The starting design is an 83-residue minibinder that lays two helices against a clostridial WXG100 family type VII secretion target. Every structure and binding outcome here comes from prediction, and nothing has been measured.

Target sequence: MAKFQVTASELKAAITDLQDKNRTFKNKVSELEQAQQALRAKWKGDANEAFNTAFQQDKDKWTTFSNLIDQYIQALQTIVQTYERAEDTNTSTARTRSY

Starting binder: SSSKKKMKRAKLLIKVLIVVTDKMTKLIDSGVSKGVAKLFNALKVIEKYFKKAADDDDDDDDDDEEEEELQAMLEELEEEEEE

The binder's first helix runs along the target from V6 and Y83 at one end to F25 and W62 at the other. It presents mostly nonpolar side chains, including M7, I14, L17, M24 and I28, while its D22 and D29 form salt bridges with target K21 and K28. The second helix sets F40, L43, I46 and F50 against the target's helical stretch from T64 to L76.

## Mutant 1: S3->Y, I14->M, T25->S, L43->M

Together, these mutations yield a binder predicted to be looser than the starting design. No reliable pose emerges. Binder S3 and T25 only graze the target, whereas I14 sits against target A14, I15 and L76, and L43 against F65, L68, I69 and Y72. Disturbing those two well-packed sites is a plausible cause, though the changes cannot be separated.

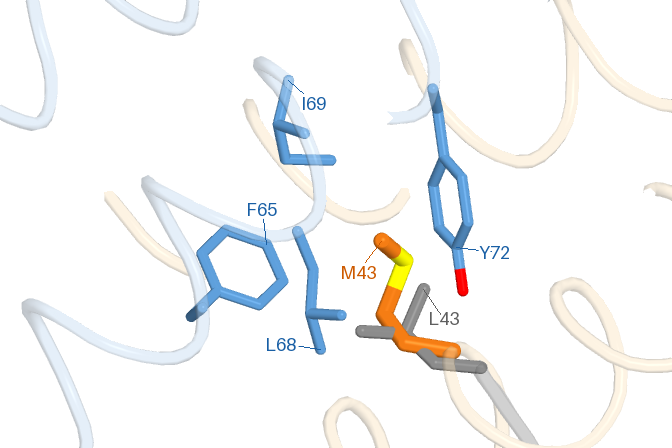
L43->M beside target F65, L68, I69 and Y72, with the old side chain gray, the new one orange and the target's residues blue. Only one of the repeated predictions is pictured each time, with dashes for its possible hydrogen bonds; a bond that most other predictions lack is treated as absent in the text.

## Mutant 2: K11->Y

The bottom line on K11->Y is essentially unaffected predicted binding. In the first helix, the lysine touches target V6, and the tyrosine extends that to F4, L11 and A14. An aromatic ring suits this nonpolar patch, but binder M7 loses its packing on V6 and L43 its packing on Y72, perhaps cancelling the gain. The starting design remains the incumbent.

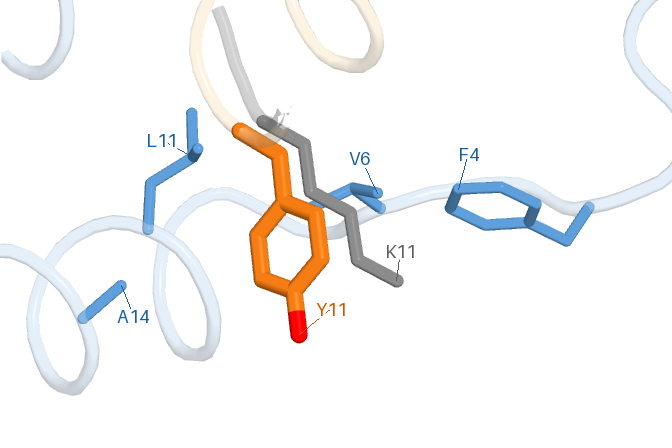
K11->Y with target F4, V6, L11 and A14.

## Mutant 3: S3->M, K8->R

This pair leaves the binder's predicted hold tighter. Near the start of the first helix, methionine packs against target Y83, which serine hardly reaches. Arginine brushes target F4 and V6, where lysine has no steady contact. A flexible nonpolar chain on an aromatic ring looks the likelier contributor, but neither mutation is tested alone. Both enter the incumbent.

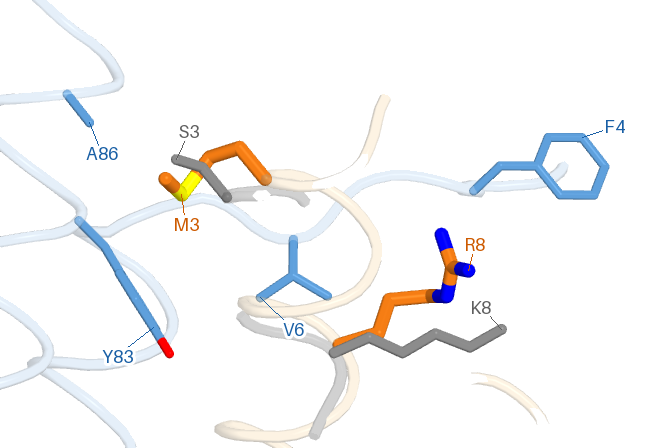
S3->M and K8->R with target F4, V6, Y83 and A86.

## Mutant 4: K6->N, R8->I, I28->T, S33->F

The model suggests that these mutations hinder recognition of the target, and it finds no dependable pose. In the incumbent, binder K6 rests on target Y83, and I28 nestles among target F25, K28, V29, L32 and W62. Shorter, polar replacements could weaken either contact. R8 is peripheral and S33 lies in a loop without a steady partner, but neither can be ruled out.

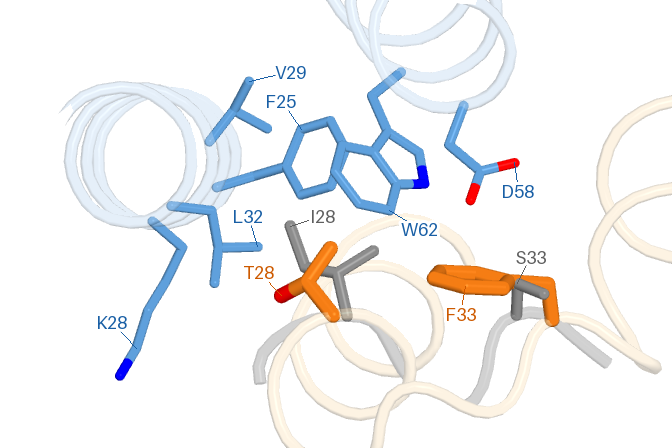
I28->T and S33->F with target F25, K28, V29, L32, D58 and W62.

## Mutant 5: I14->P

The expected effect of I14->P on affinity is strongly detrimental, and no credible pose remains. The isoleucine packs on target A14, I15 and L76 from the middle of the first helix. Proline lacks the amide hydrogen needed for helical hydrogen bonding, so it probably distorts the helix as well as removing that packing.

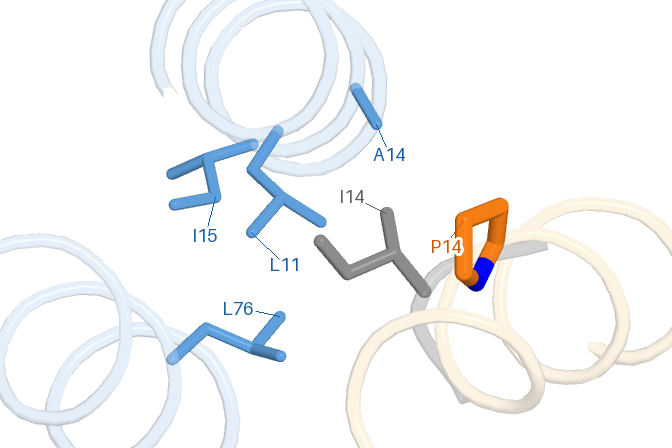
I14->P with target L11, A14, I15 and L76.

## Mutant 6: K6->E, I28->M, D29->L, F50->Q

Applied to the incumbent, this set yields a looser predicted binder with an uncertain pose. Leucine cannot keep D29's salt bridge to target K28, and glutamine puts a polar group where F50 meets target Y72, A75 and L76. The residues facing target Y83 and W62 change too, so the blame cannot be assigned.

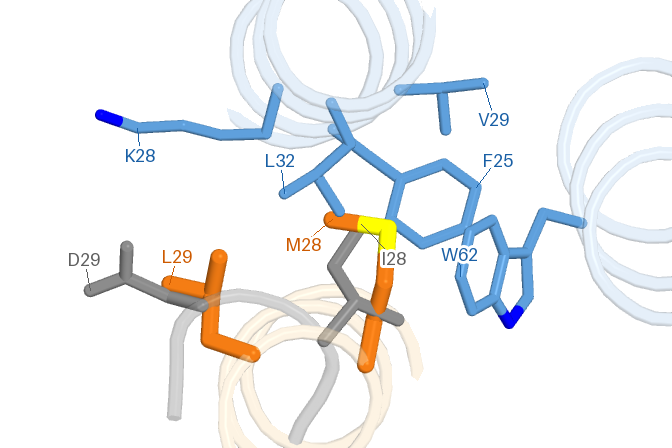
I28->M and D29->L with target F25, K28, V29, L32 and W62.

## Mutant 7: F50->I

For F50->I, the bottom line is improved predicted binding. Isoleucine keeps target Y72 and L76 and gives up A75. Binder E47 now packs on and hydrogen bonds to Y72, and A54 reaches target I79, although L43 loses its backbone hydrogen bond to Y72. The smaller nonpolar side chain may let the second helix settle more comfortably. I50 is carried forward.

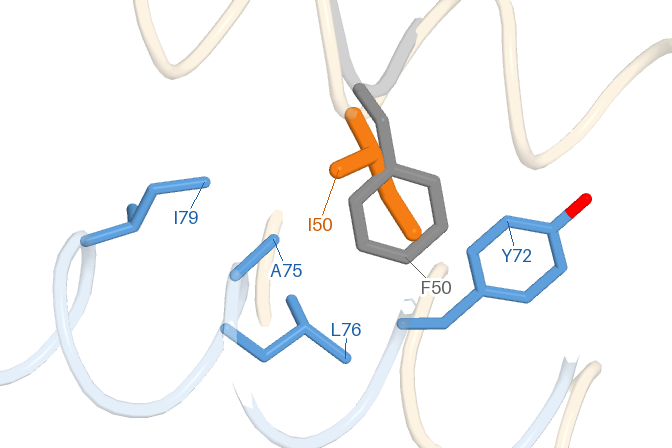
F50->I with target Y72, A75, L76 and I79.

## Mutant 8: I18->Y

I18->Y leaves the predicted hold about as it was. Both side chains lie against target D17, L18 and K21, a partly charged surface that apparently has room for a ring without rewarding it. Binder I14 and D22 pick up some packing nearby, to no clear benefit, so I18 stays.

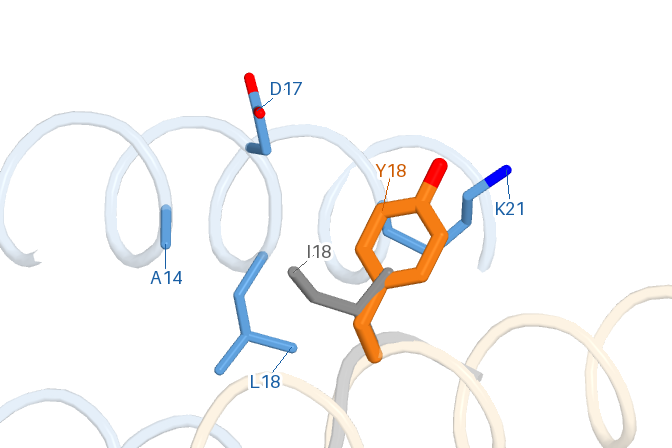
I18->Y with target A14, D17, L18 and K21.

## Mutant 9: K4->Q, L43->Y

The model suggests that this pair severely hinders recognition, leaving no trustworthy pose. Binder K4 only skims target Q5, while L43 fits against target F65, L68, I69 and Y72. Crowding a bulky, polar-tipped ring into that site is the likelier problem, although it is not isolated.

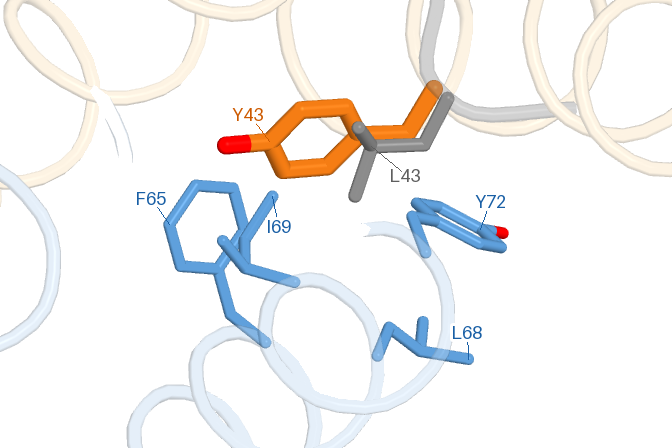
L43->Y laid onto the incumbent's pose, with target F65, L68, I69 and Y72.

## Mutant 10: R8->E, L17->Y, D29->E, E47->D

The computed effect of these mutations on affinity is heavily detrimental. The pose is unresolved, so only the old contacts can guide us. Binder L17 packs on target L18 and Y72, where tyrosine may not fit, and shortening E47 could break its hydrogen bond to Y72. Position 29 keeps its charge, while the peripheral position 8 reverses its own.

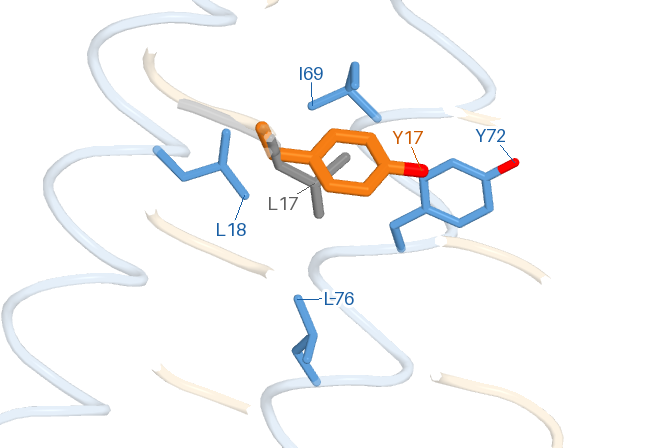
L17->Y laid onto the incumbent's pose, with target L18, I69, Y72 and L76.

## Mutant 11: V36->Y

V36->Y, applied to the incumbent, yields a much tighter predicted binder. The valine, in the second helix, has no steady target contact. Tyrosine reaches target W62, packing against it and forming a hydrogen bond. Its length and its combination of ring and hydroxyl seem well matched to this site, and no existing contact is sacrificed. Y36 joins the incumbent.

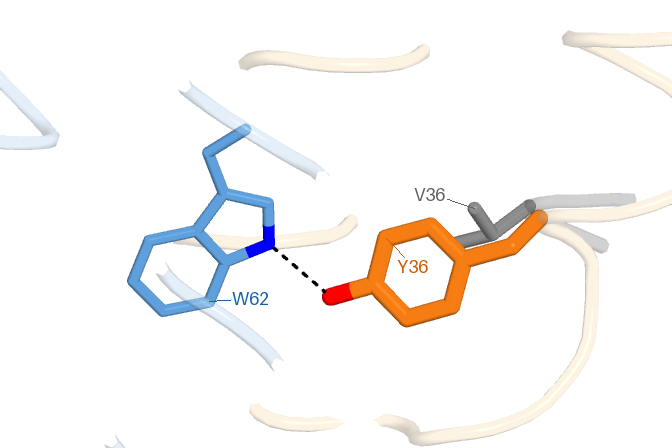
V36->Y with target W62.

## Mutant 12: M24->E, D29->H, L43->R, D56->T

The bottom line on this set is far poorer predicted binding, without a convincing pose. Binder M24 lies on target F25 and F65, and L43 on F65, L68 and Y72, so both replacements put charge on hydrophobic surface, which is probably costly. Histidine also removes the acidic partner of target K28. Binder D56 is a loop residue with no steady contact.

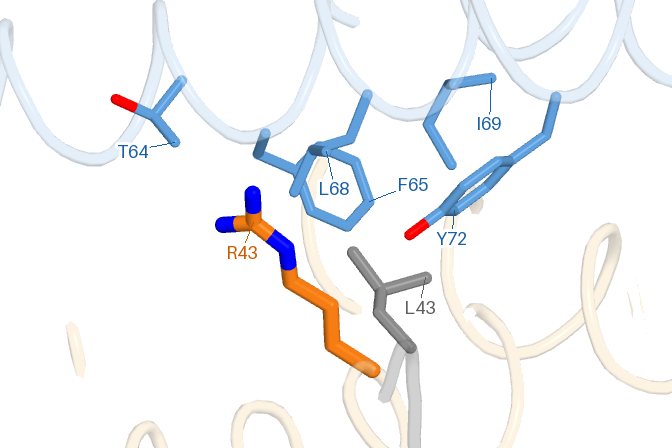
L43->R laid onto the incumbent's pose, with target T64, F65, L68, I69 and Y72.

## Mutant 13: I14->K

I14->K leaves the predicted hold much looser. The lysine abandons target A14, I15 and L76 for D17 and K21, making a salt bridge with D17. The pose shifts, and binder K6 loses target Y83 while M7 loses T7 and A8. The new ion pair appears to be poor compensation. Like proline, lysine points to a need for helix-compatible, nonpolar packing here.

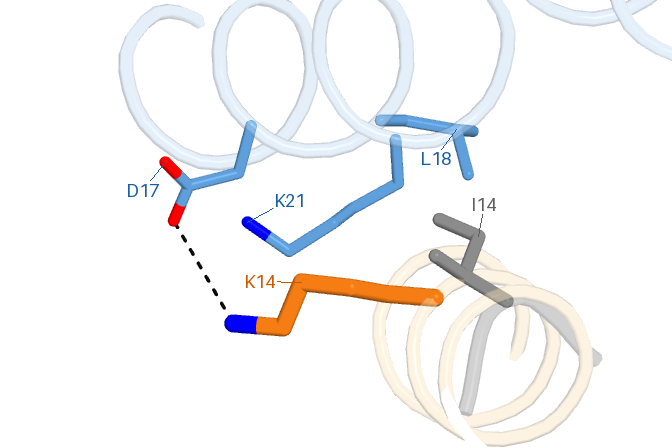
I14->K with target D17, L18 and K21, the old binder laid onto the new pose.

## Mutant 14: L17->Y

The model suggests that L17->Y greatly hinders recognition, and no reliable pose is found. Leucine fits against target L18 and Y72, and a rigid, larger ring probably cannot. This mutation alone could account for the result in mutant 10, which therefore says little about its companions.

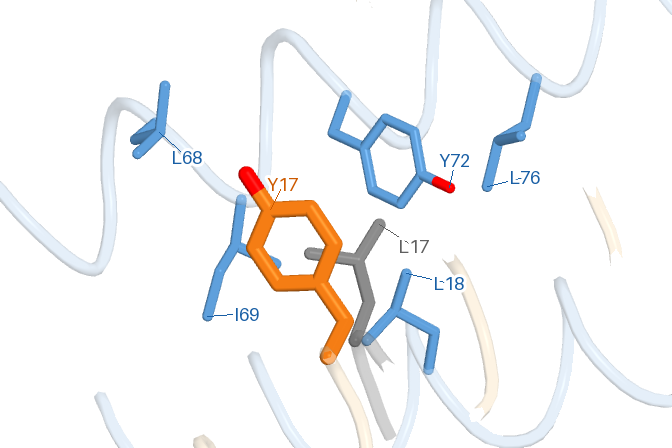
L17->Y with target L18, L68, I69, Y72 and L76.

## Mutant 15: K11->Y, I28->A, D29->E, E47->R

The expected effect of this combination on affinity is beneficial. Binder Y11 covers target F4, V6, L11 and A14, while R8 and L12 also pack on F4 and I14 gains target L18. E29 preserves the salt bridge to target K28. Yet A28 retains only target W62 from isoleucine's broad footprint, and R47 packs on Y72 without glutamate's hydrogen bond.

Better coverage of F4 may outweigh these losses, but K11->Y alone was neutral in an earlier background, so no single mutation earns the credit. All four are kept.

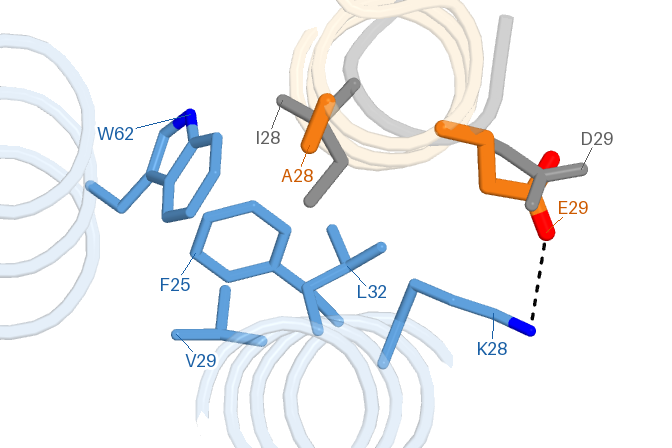
I28->A and D29->E with target F25, K28, V29, L32 and W62.

## Mutant 16: R47->K

R47->K yields a binder predicted to be about equivalent to the incumbent. Either long, basic side chain packs on target Y72, suggesting that the guanidinium group is dispensable. A salt bridge appears between binder E67 and target K3 without evident benefit, and R47 stays.

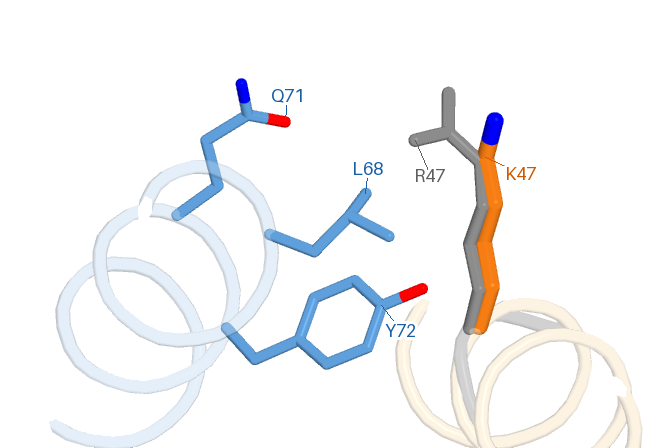
R47->K with target L68, Q71 and Y72.

## What the target wants

The best design is mutant 15, which carries S3->M, K8->R, K11->Y, I28->A, D29->E, V36->Y, E47->R and F50->I. Its interface is confidently modelled, and its predicted binding is far better than the starting design's.

Final binder: SSMKKKMRRAYLLIKVLIVVTDKMTKLAESGVSKGYAKLFNALKVIRKYIKKAADDDDDDDDDDEEEEELQAMLEELEEEEEE

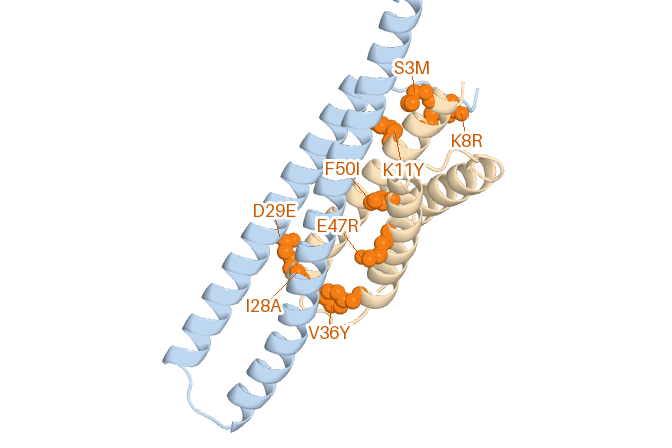
The final complex, with the target pale blue, the binder pale orange and side chains that differ from the start as orange spheres.

The predictions favor a nonpolar core of closely fitting side chains. Binder I14 against target A14, I15, L18 and L76, and L17 against target L18 and Y72, have the clearest support. Binder M24, F40 and L43 surround target F65, and isoleucine is preferred to phenylalanine at position 50, beside target Y72 and L76.

At the edges, the strongest single gain comes from binder Y36 reaching target W62. The best design also sets M3 and M7 on target Y83, Y11 near F4, and acidic residues at 22 and 29 opposite target K21 and K28, though their individual value is unproven. Position 18 accepts isoleucine or tyrosine, position 47 arginine or lysine, and position 28 can be small in the final context.

The predictions argue against proline or lysine at binder position 14 and tyrosine at 17. On the weaker evidence of combined mutations, they also disfavor charge at 24 and bulk or charge at 43.